The starting design is an antibody Fv directed at a bacterial DUF433 domain-containing protein.

Target sequence: MQHEEIIQSNPEILGGVPLFTGTRVPVRSLFDHLEAGDSIDDFLKGFPSVRREQVIALLEISQEVPS

Starting design: VH: QVQLPESGPRLVKPSETLSLTCSVSGESIGTFIDQWTWIRQHPGKGLEWIGNIYGPIITHYSPSLKTRLTISIDTSKNQFYLRLNSATAADTAVYYCARFEYHLDPNGSIAFTNVVWGQGTTVTVSS VL: DIVMTQSPLSLPVTPGEPASISCRSSQSLLYDDGNNYLDWYLQKPGQSPQLLIYLASKRASGVPDRFSGSGSGTYFTLKISRVEAEDVGVYYCMQLLQLPGTFGQGTKVEIK

All structures and outcomes here come from computer prediction, and none has been confirmed by experiment. Numbering is sequential along each chain and follows no antibody scheme. Antibody residues are marked heavy or light, and all others belong to the target.

The two chains meet around a target loop running from Pro11 to Pro18. Light CDR-L3 forms backbone hydrogen bonds with it, light Tyr31 and Tyr37 flank Leu14, and heavy CDR-H2 and CDR-H3 cover Val17 and Pro18. Heavy Phe32 and Ile33 reach the neighboring helices, while salt bridges link heavy Glu101 to Arg28 and light Asp32 to Arg24. Each variant is built from and compared with the parent, the best design up to that point.

## Variant 1

What does heavy Y54R do in CDR-H2?

Result: It is expected to reduce affinity. Heavy Tyr54 hydrogen-bonds to the Gly15 backbone and lies across Gly16, Val17 and Pro18. Arginine bonds to both glycine backbones but keeps close packing only with Pro18, suggesting that added polar bonding cannot replace a flat ring here.

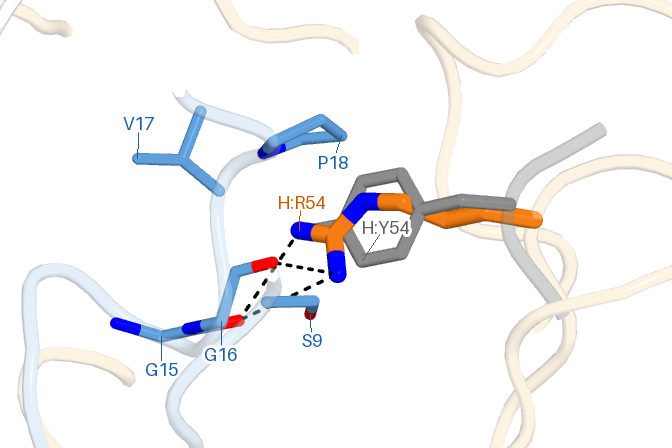
Heavy Y54R beside Ser9 and Gly15 to Pro18, with the old side chain gray, the new one orange and target residues blue. These views use one predicted model apiece and draw its polar contacts as dashes; the description keeps to bonds found in a majority of the models.

## Variant 2

How does heavy I58V, also in CDR-H2, compare?

Result: Predicted affinity stays about the same. Heavy Ile58 rests against Ile7, Ser9 and Pro18, whereas the shorter valine only grazes Ser9. Heavy His103 gains a hydrogen bond to Arg28 and light Tyr31 loses one to Arg24. The parent stays.

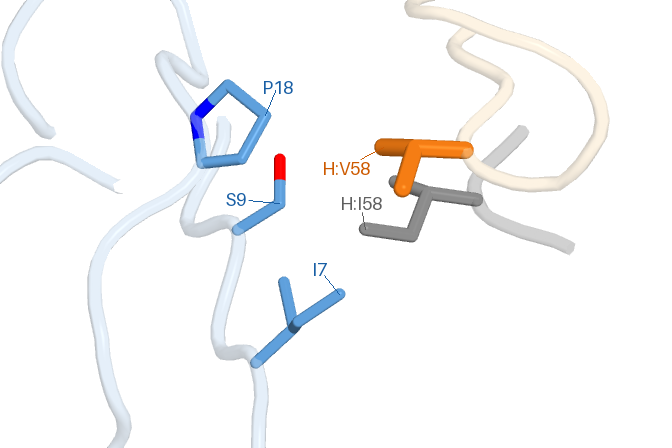
Heavy I58V near target Ile7, Ser9 and Pro18.

## Variant 3

What follows from light L96V in CDR-L3?

Result: No real change in affinity is expected. The backbone hydrogen bond from light Leu96 to Gly15 gives way to faint contact with Leu14 and Gly15. Light Leu97 also loses its packing with Leu14, and light Tyr31 its bond to Arg24. The contacts do not explain why these losses cost so little.

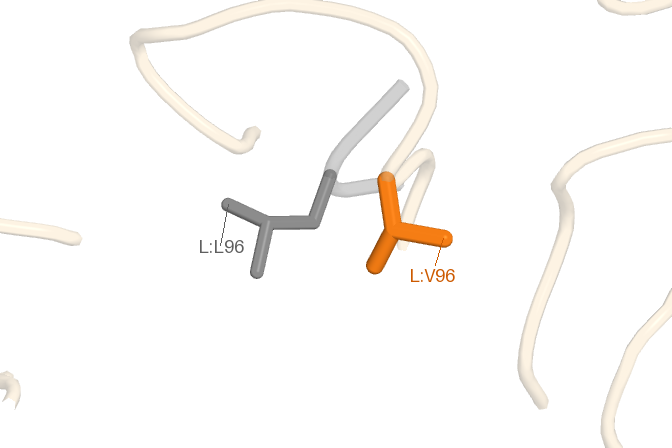
Light L96V, with no target residue close enough to draw.

## Variant 4

How does heavy I110E fare in CDR-H3?

Result: It is predicted to bind about as tightly as the parent. Heavy Ile110 touches Val17, while glutamate finds no lasting partner. Heavy Tyr102 loses its packing with Arg28, but heavy Ile33 and Asp34 form polar links to that arginine and heavy Pro106 reaches Phe47, which may compensate.

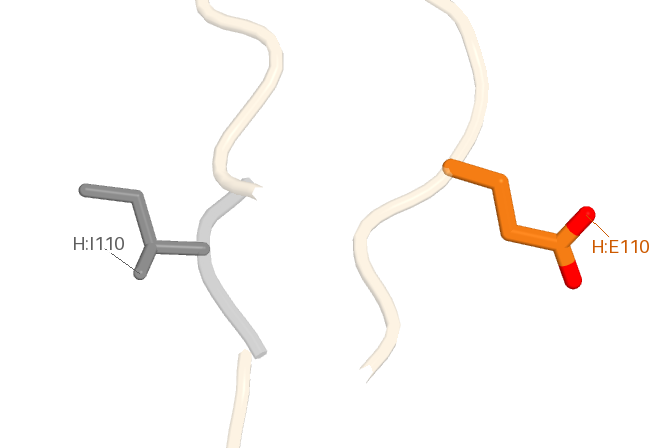
Heavy I110E, with the old binder laid onto the new pose and no target residue close enough to draw.

## Variant 5

What about light L96Y?

Result: Expected affinity is essentially unchanged. Tyrosine keeps the backbone bond to Gly15, although light Leu97 loosens from Leu14. With valine also tolerated, the side chain at light position 96 appears to matter little.

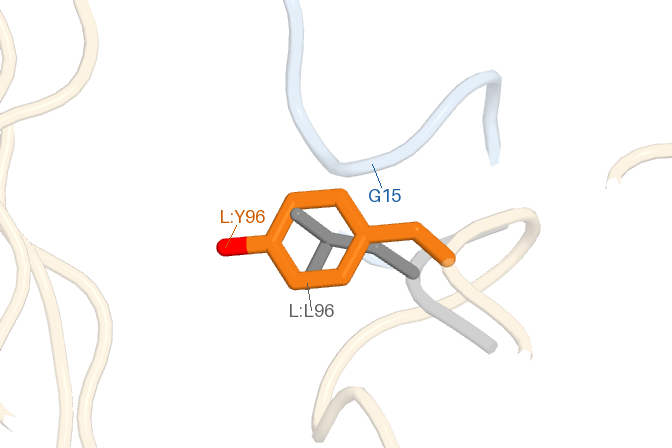
Light L96Y beside target Gly15.

## Variant 6

What is the effect of heavy G30A in CDR-H1?

Result: The prediction shows no appreciable shift in affinity. Heavy Gly30 has no stable target contact, and the added methyl group merely brushes Glu64, probably burying too little surface to count.

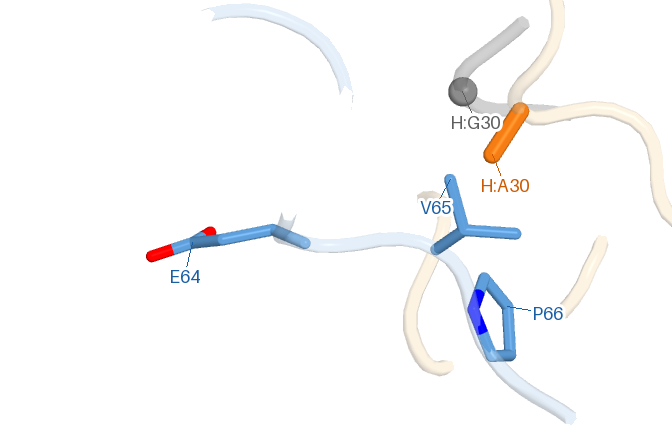
Heavy G30A near target Glu64, Val65 and Pro66.

## Variant 7

How does light D32E in CDR-L1 compare?

Result: This variant is predicted to bind much like the parent. Light Asp32 forms a salt bridge with Arg24, while the longer glutamate makes only glancing contact. That particular bridge seems to contribute little, and the starting design remains the parent.

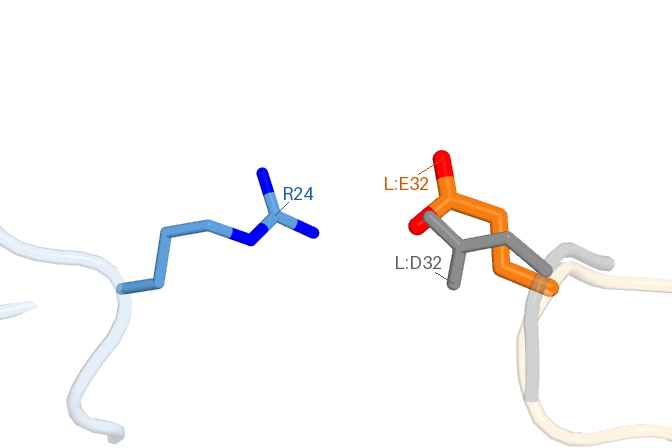
Light D32E beside target Arg24.

## Variant 8

What happens with heavy Q35M in CDR-H1?

Result: The substitution is expected to enhance affinity. Heavy Gln35 scarcely reaches Gly15, but methionine settles against it. Glycine leaves the backbone accessible, and a flexible nonpolar side chain may cover it better than an amide does. Heavy Asp34 also gains a salt bridge to Arg28, while light Tyr31 loses its Arg24 bond and light Leu97 its Leu14 packing. This variant becomes the parent.

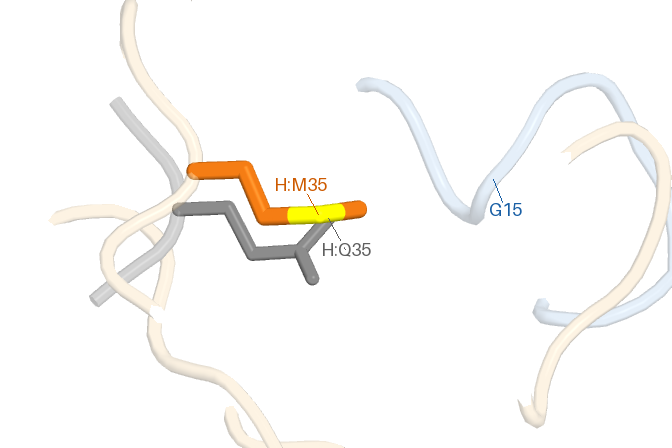
Heavy Q35M beside target Gly15.

## Variant 9

What does light L99Y do in CDR-L3?

Result: The variant is predicted to bind far more weakly. Light Leu99 makes a backbone bond to Pro11 and nestles against Pro11 and Gly15. Tyrosine keeps the Pro11 interactions but leaves Gly15, as does heavy Met35, even though light Leu96 moves in. Heavy Thr75 also loses touch with Val65. The bulky ring probably disturbs the fit around Gly15.

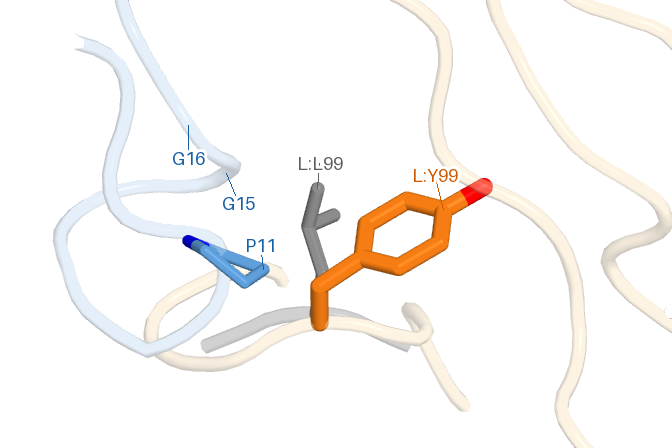
Light L99Y near target Pro11, Gly15 and Gly16.

## Variant 10

How does heavy I57Y fare in CDR-H2?

Result: Affinity is expected to hold level. Isoleucine and tyrosine both lean on His3, so the ring finds no new partner, and heavy Thr75 loses its Val65 contact. The parent is retained.

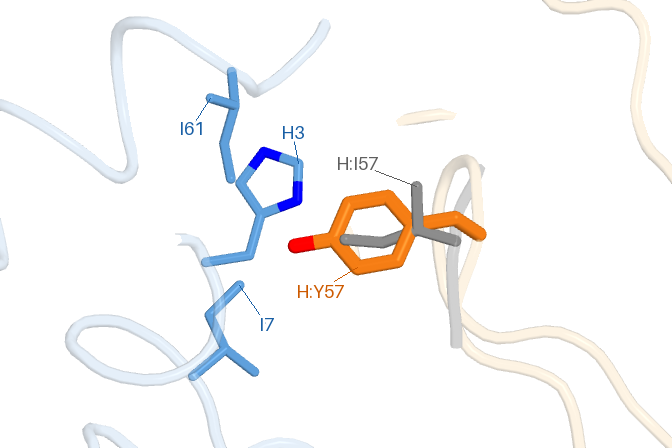
Heavy I57Y near target His3, Ile7 and Ile61.

## Variant 11

What follows from heavy Y102T in CDR-H3?

Result: Tighter binding is predicted. Threonine keeps the backbone hydrogen bond to Arg28 but gives up the tyrosine's packing with Val17, Pro18 and Arg28. Heavy Phe32 now reaches Ser62, heavy Leu104 meets Arg28 and heavy Phe112 meets Leu14, though heavy Thr75 leaves Val65. Removing the ring may let the surrounding residues sit closer. This variant, which also carries heavy Q35M, becomes the parent.

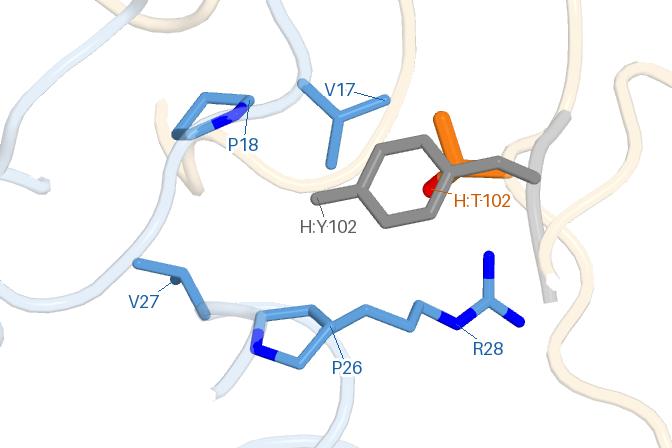
Heavy Y102T near target Val17, Pro18, Pro26, Val27 and Arg28.

## Variant 12

What does heavy I57Y do in this new parent?

Result: Predicted affinity again hardly moves. Tyrosine takes over the isoleucine's contact with His3, and heavy Phe32 slips away from Ser62. The substitution is not adopted here.

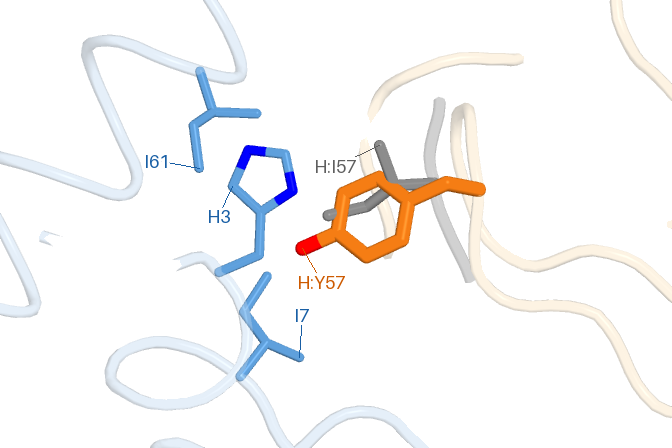
Heavy I57Y in the new parent, near target His3, Ile7 and Ile61.

## Variant 13

How does heavy H60W + light Y31F + light Y37D compare?

Result: Together they are expected to reduce affinity. In CDR-H2, tryptophan keeps the Pro11 contact of heavy His60 but loses its hydrogen bond and packing with Ser9. In CDR-L1, light Phe31 holds Leu14 and adds Ile13, while light Asp37 abandons Leu14. Light Leu96 gains Gly15, and heavy Phe112 loses Val17. Losing the Ser9 bond or placing a charge near a leucine could each be costly, but their effects cannot be separated.

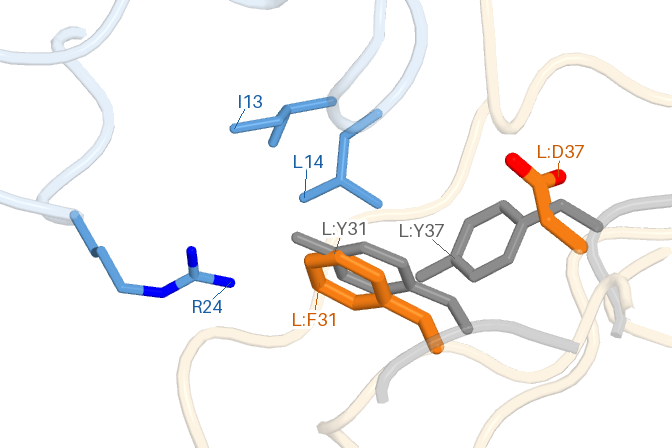
Light Y31F + Y37D near target Ile13, Leu14 and Arg24.

## Variant 14

What is the effect of light L99A?

Result: Binding is predicted to match the parent's closely. Alanine gives up the leucine's packing with Pro11 but keeps the backbone bond to it and the Gly15 contact. Heavy His60 shifts its packing from Ser9 to Gly16, heavy Thr102 gains Val17 and light Tyr31 gains Ile13. Set beside light L99Y, this suggests that the site tolerates spare room more readily than extra bulk.

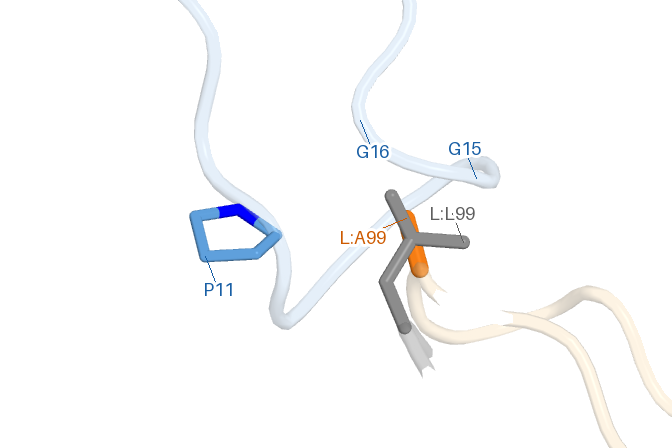
Light L99A near target Pro11, Gly15 and Gly16.

## Variant 15

What happens with heavy L104S in CDR-H3?

Result: Weaker binding is predicted. Heavy Leu104 lies against Arg28 and Ser29, whereas serine only skims target Arg28 and Asp32. Heavy Thr102 picks up Val17 as heavy Ile110 loses it. A small polar side chain probably leaves too much of this helix uncovered.

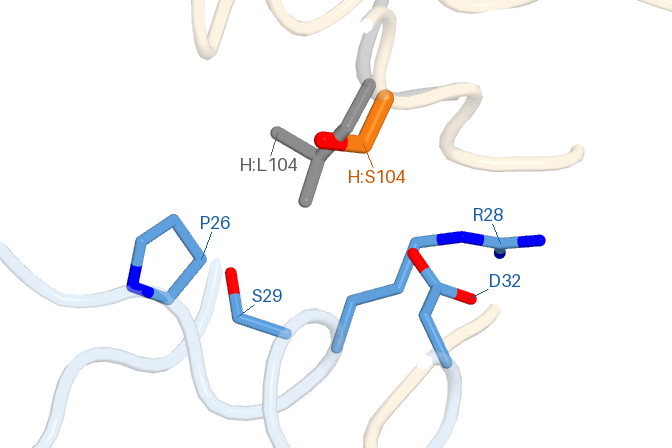
Heavy L104S near target Pro26, Arg28, Ser29 and Asp32.

## Variant 16

How does heavy T31S + I57Y + H103T fare across the heavy-chain loops?

Result: The combination is expected to leave affinity about where it was. Heavy Ser31, like threonine, only grazes target Val27 and Phe31, and it no longer reaches Ser62. Heavy Tyr57 maintains the His3 contact, and heavy position 103 has no persistent partner before or after. Heavy Thr75 gains Val65 and heavy Thr102 gains Val17, while heavy Phe32 loses Ser62. The parent stays.

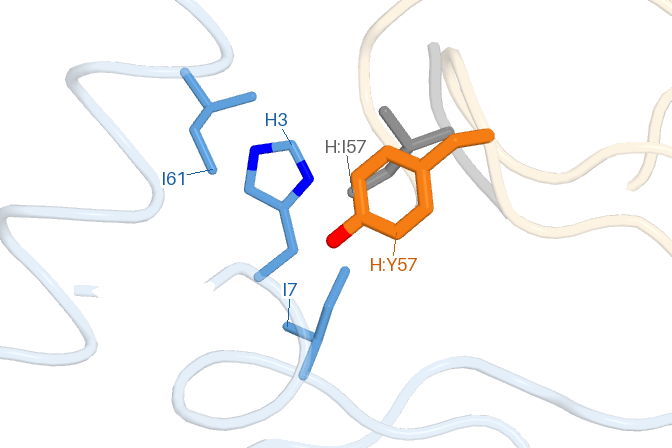
Heavy I57Y near target His3, Ile7 and Ile61.

## Variant 17

What does heavy F112M do in CDR-H3?

Result: A reduction in affinity is expected. Heavy Phe112 spans Leu14, Gly15 and Val17, all of which methionine meets only weakly, and heavy Leu104 loses its hold on Arg28. Both side chains are nonpolar, so the ring's breadth and rigidity probably make the difference.

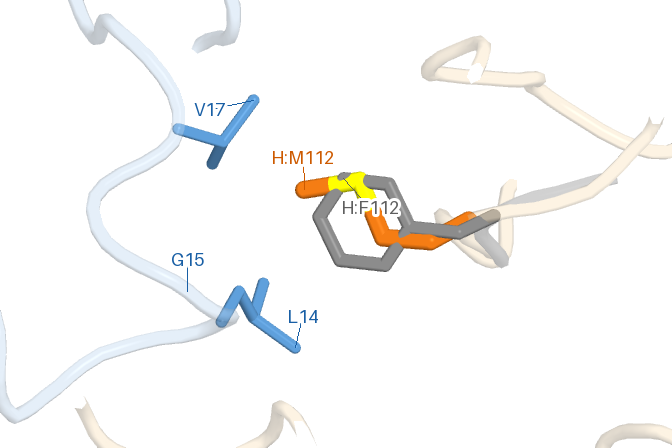
Heavy F112M near target Leu14, Gly15 and Val17.

## Variant 18

How does heavy G30Y + I57Y + L104I compare?

Result: This variant is predicted to bind more tightly and is carried forward. Heavy Gly30 brushes Ser62 and Gln63 in the parent, while its replacement has no consistent contact. Heavy Tyr57 stays on His3. Heavy Ile104 keeps the leucine's contacts with Arg28 and Ser29 and adds Pro26, although heavy Ile58 loses Pro18. The wider nonpolar coverage is a plausible reason for the gain, and I57Y alone was neutral, but no variant isolates G30Y or L104I.

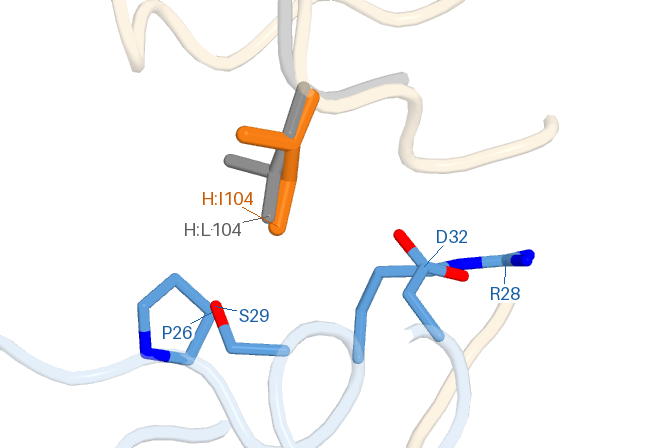
Heavy L104I near target Pro26, Arg28, Ser29 and Asp32.

## The final design

The best design overall carries heavy G30Y + Q35M + I57Y + Y102T + L104I, with the light chain unchanged. It is predicted to bind far more tightly than the starting design, and its interface is modelled with confidence.

Final design: VH: QVQLPESGPRLVKPSETLSLTCSVSGESIYTFIDMWTWIRQHPGKGLEWIGNIYGPYITHYSPSLKTRLTISIDTSKNQFYLRLNSATAADTAVYYCARFETHIDPNGSIAFTNVVWGQGTTVTVSS VL: DIVMTQSPLSLPVTPGEPASISCRSSQSLLYDDGNNYLDWYLQKPGQSPQLLIYLASKRASGVPDRFSGSGSGTYFTLKISRVEAEDVGVYYCMQLLQLPGTFGQGTKVEIK

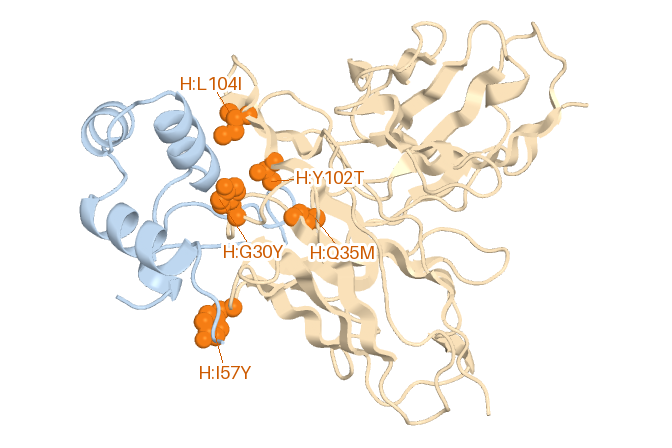
The whole final complex, with the target pale blue, the binder pale orange and side chains that differ from the start shown as orange spheres.

## What this target wants

The predictions favor close, largely nonpolar coverage of the target loop from Leu14 to Pro18: aromatic rings at heavy 54 and 112, methionine at heavy 35, and leucine or alanine at light 99, with CDR-L3 bonding to the loop's backbone. Around Pro26, Arg28 and Ser29, they favor threonine over tyrosine at heavy 102 and a branched nonpolar side chain at heavy 104.

The final model also has heavy Phe32 and Ile33 against the helices, heavy Asp34 paired with Arg28, heavy His60 bonded to Ser9, and light Tyr31 and Tyr37 around Leu14, though none was tested alone. Heavy 30, 57, 58 and 110 and light 32 and 96 tolerate the single substitutions tried.

Above all, the predictions argue against tyrosine at light 99. They also disfavor arginine at heavy 54, methionine at heavy 112, serine at heavy 104, and the combination heavy H60W + light Y31F + light Y37D.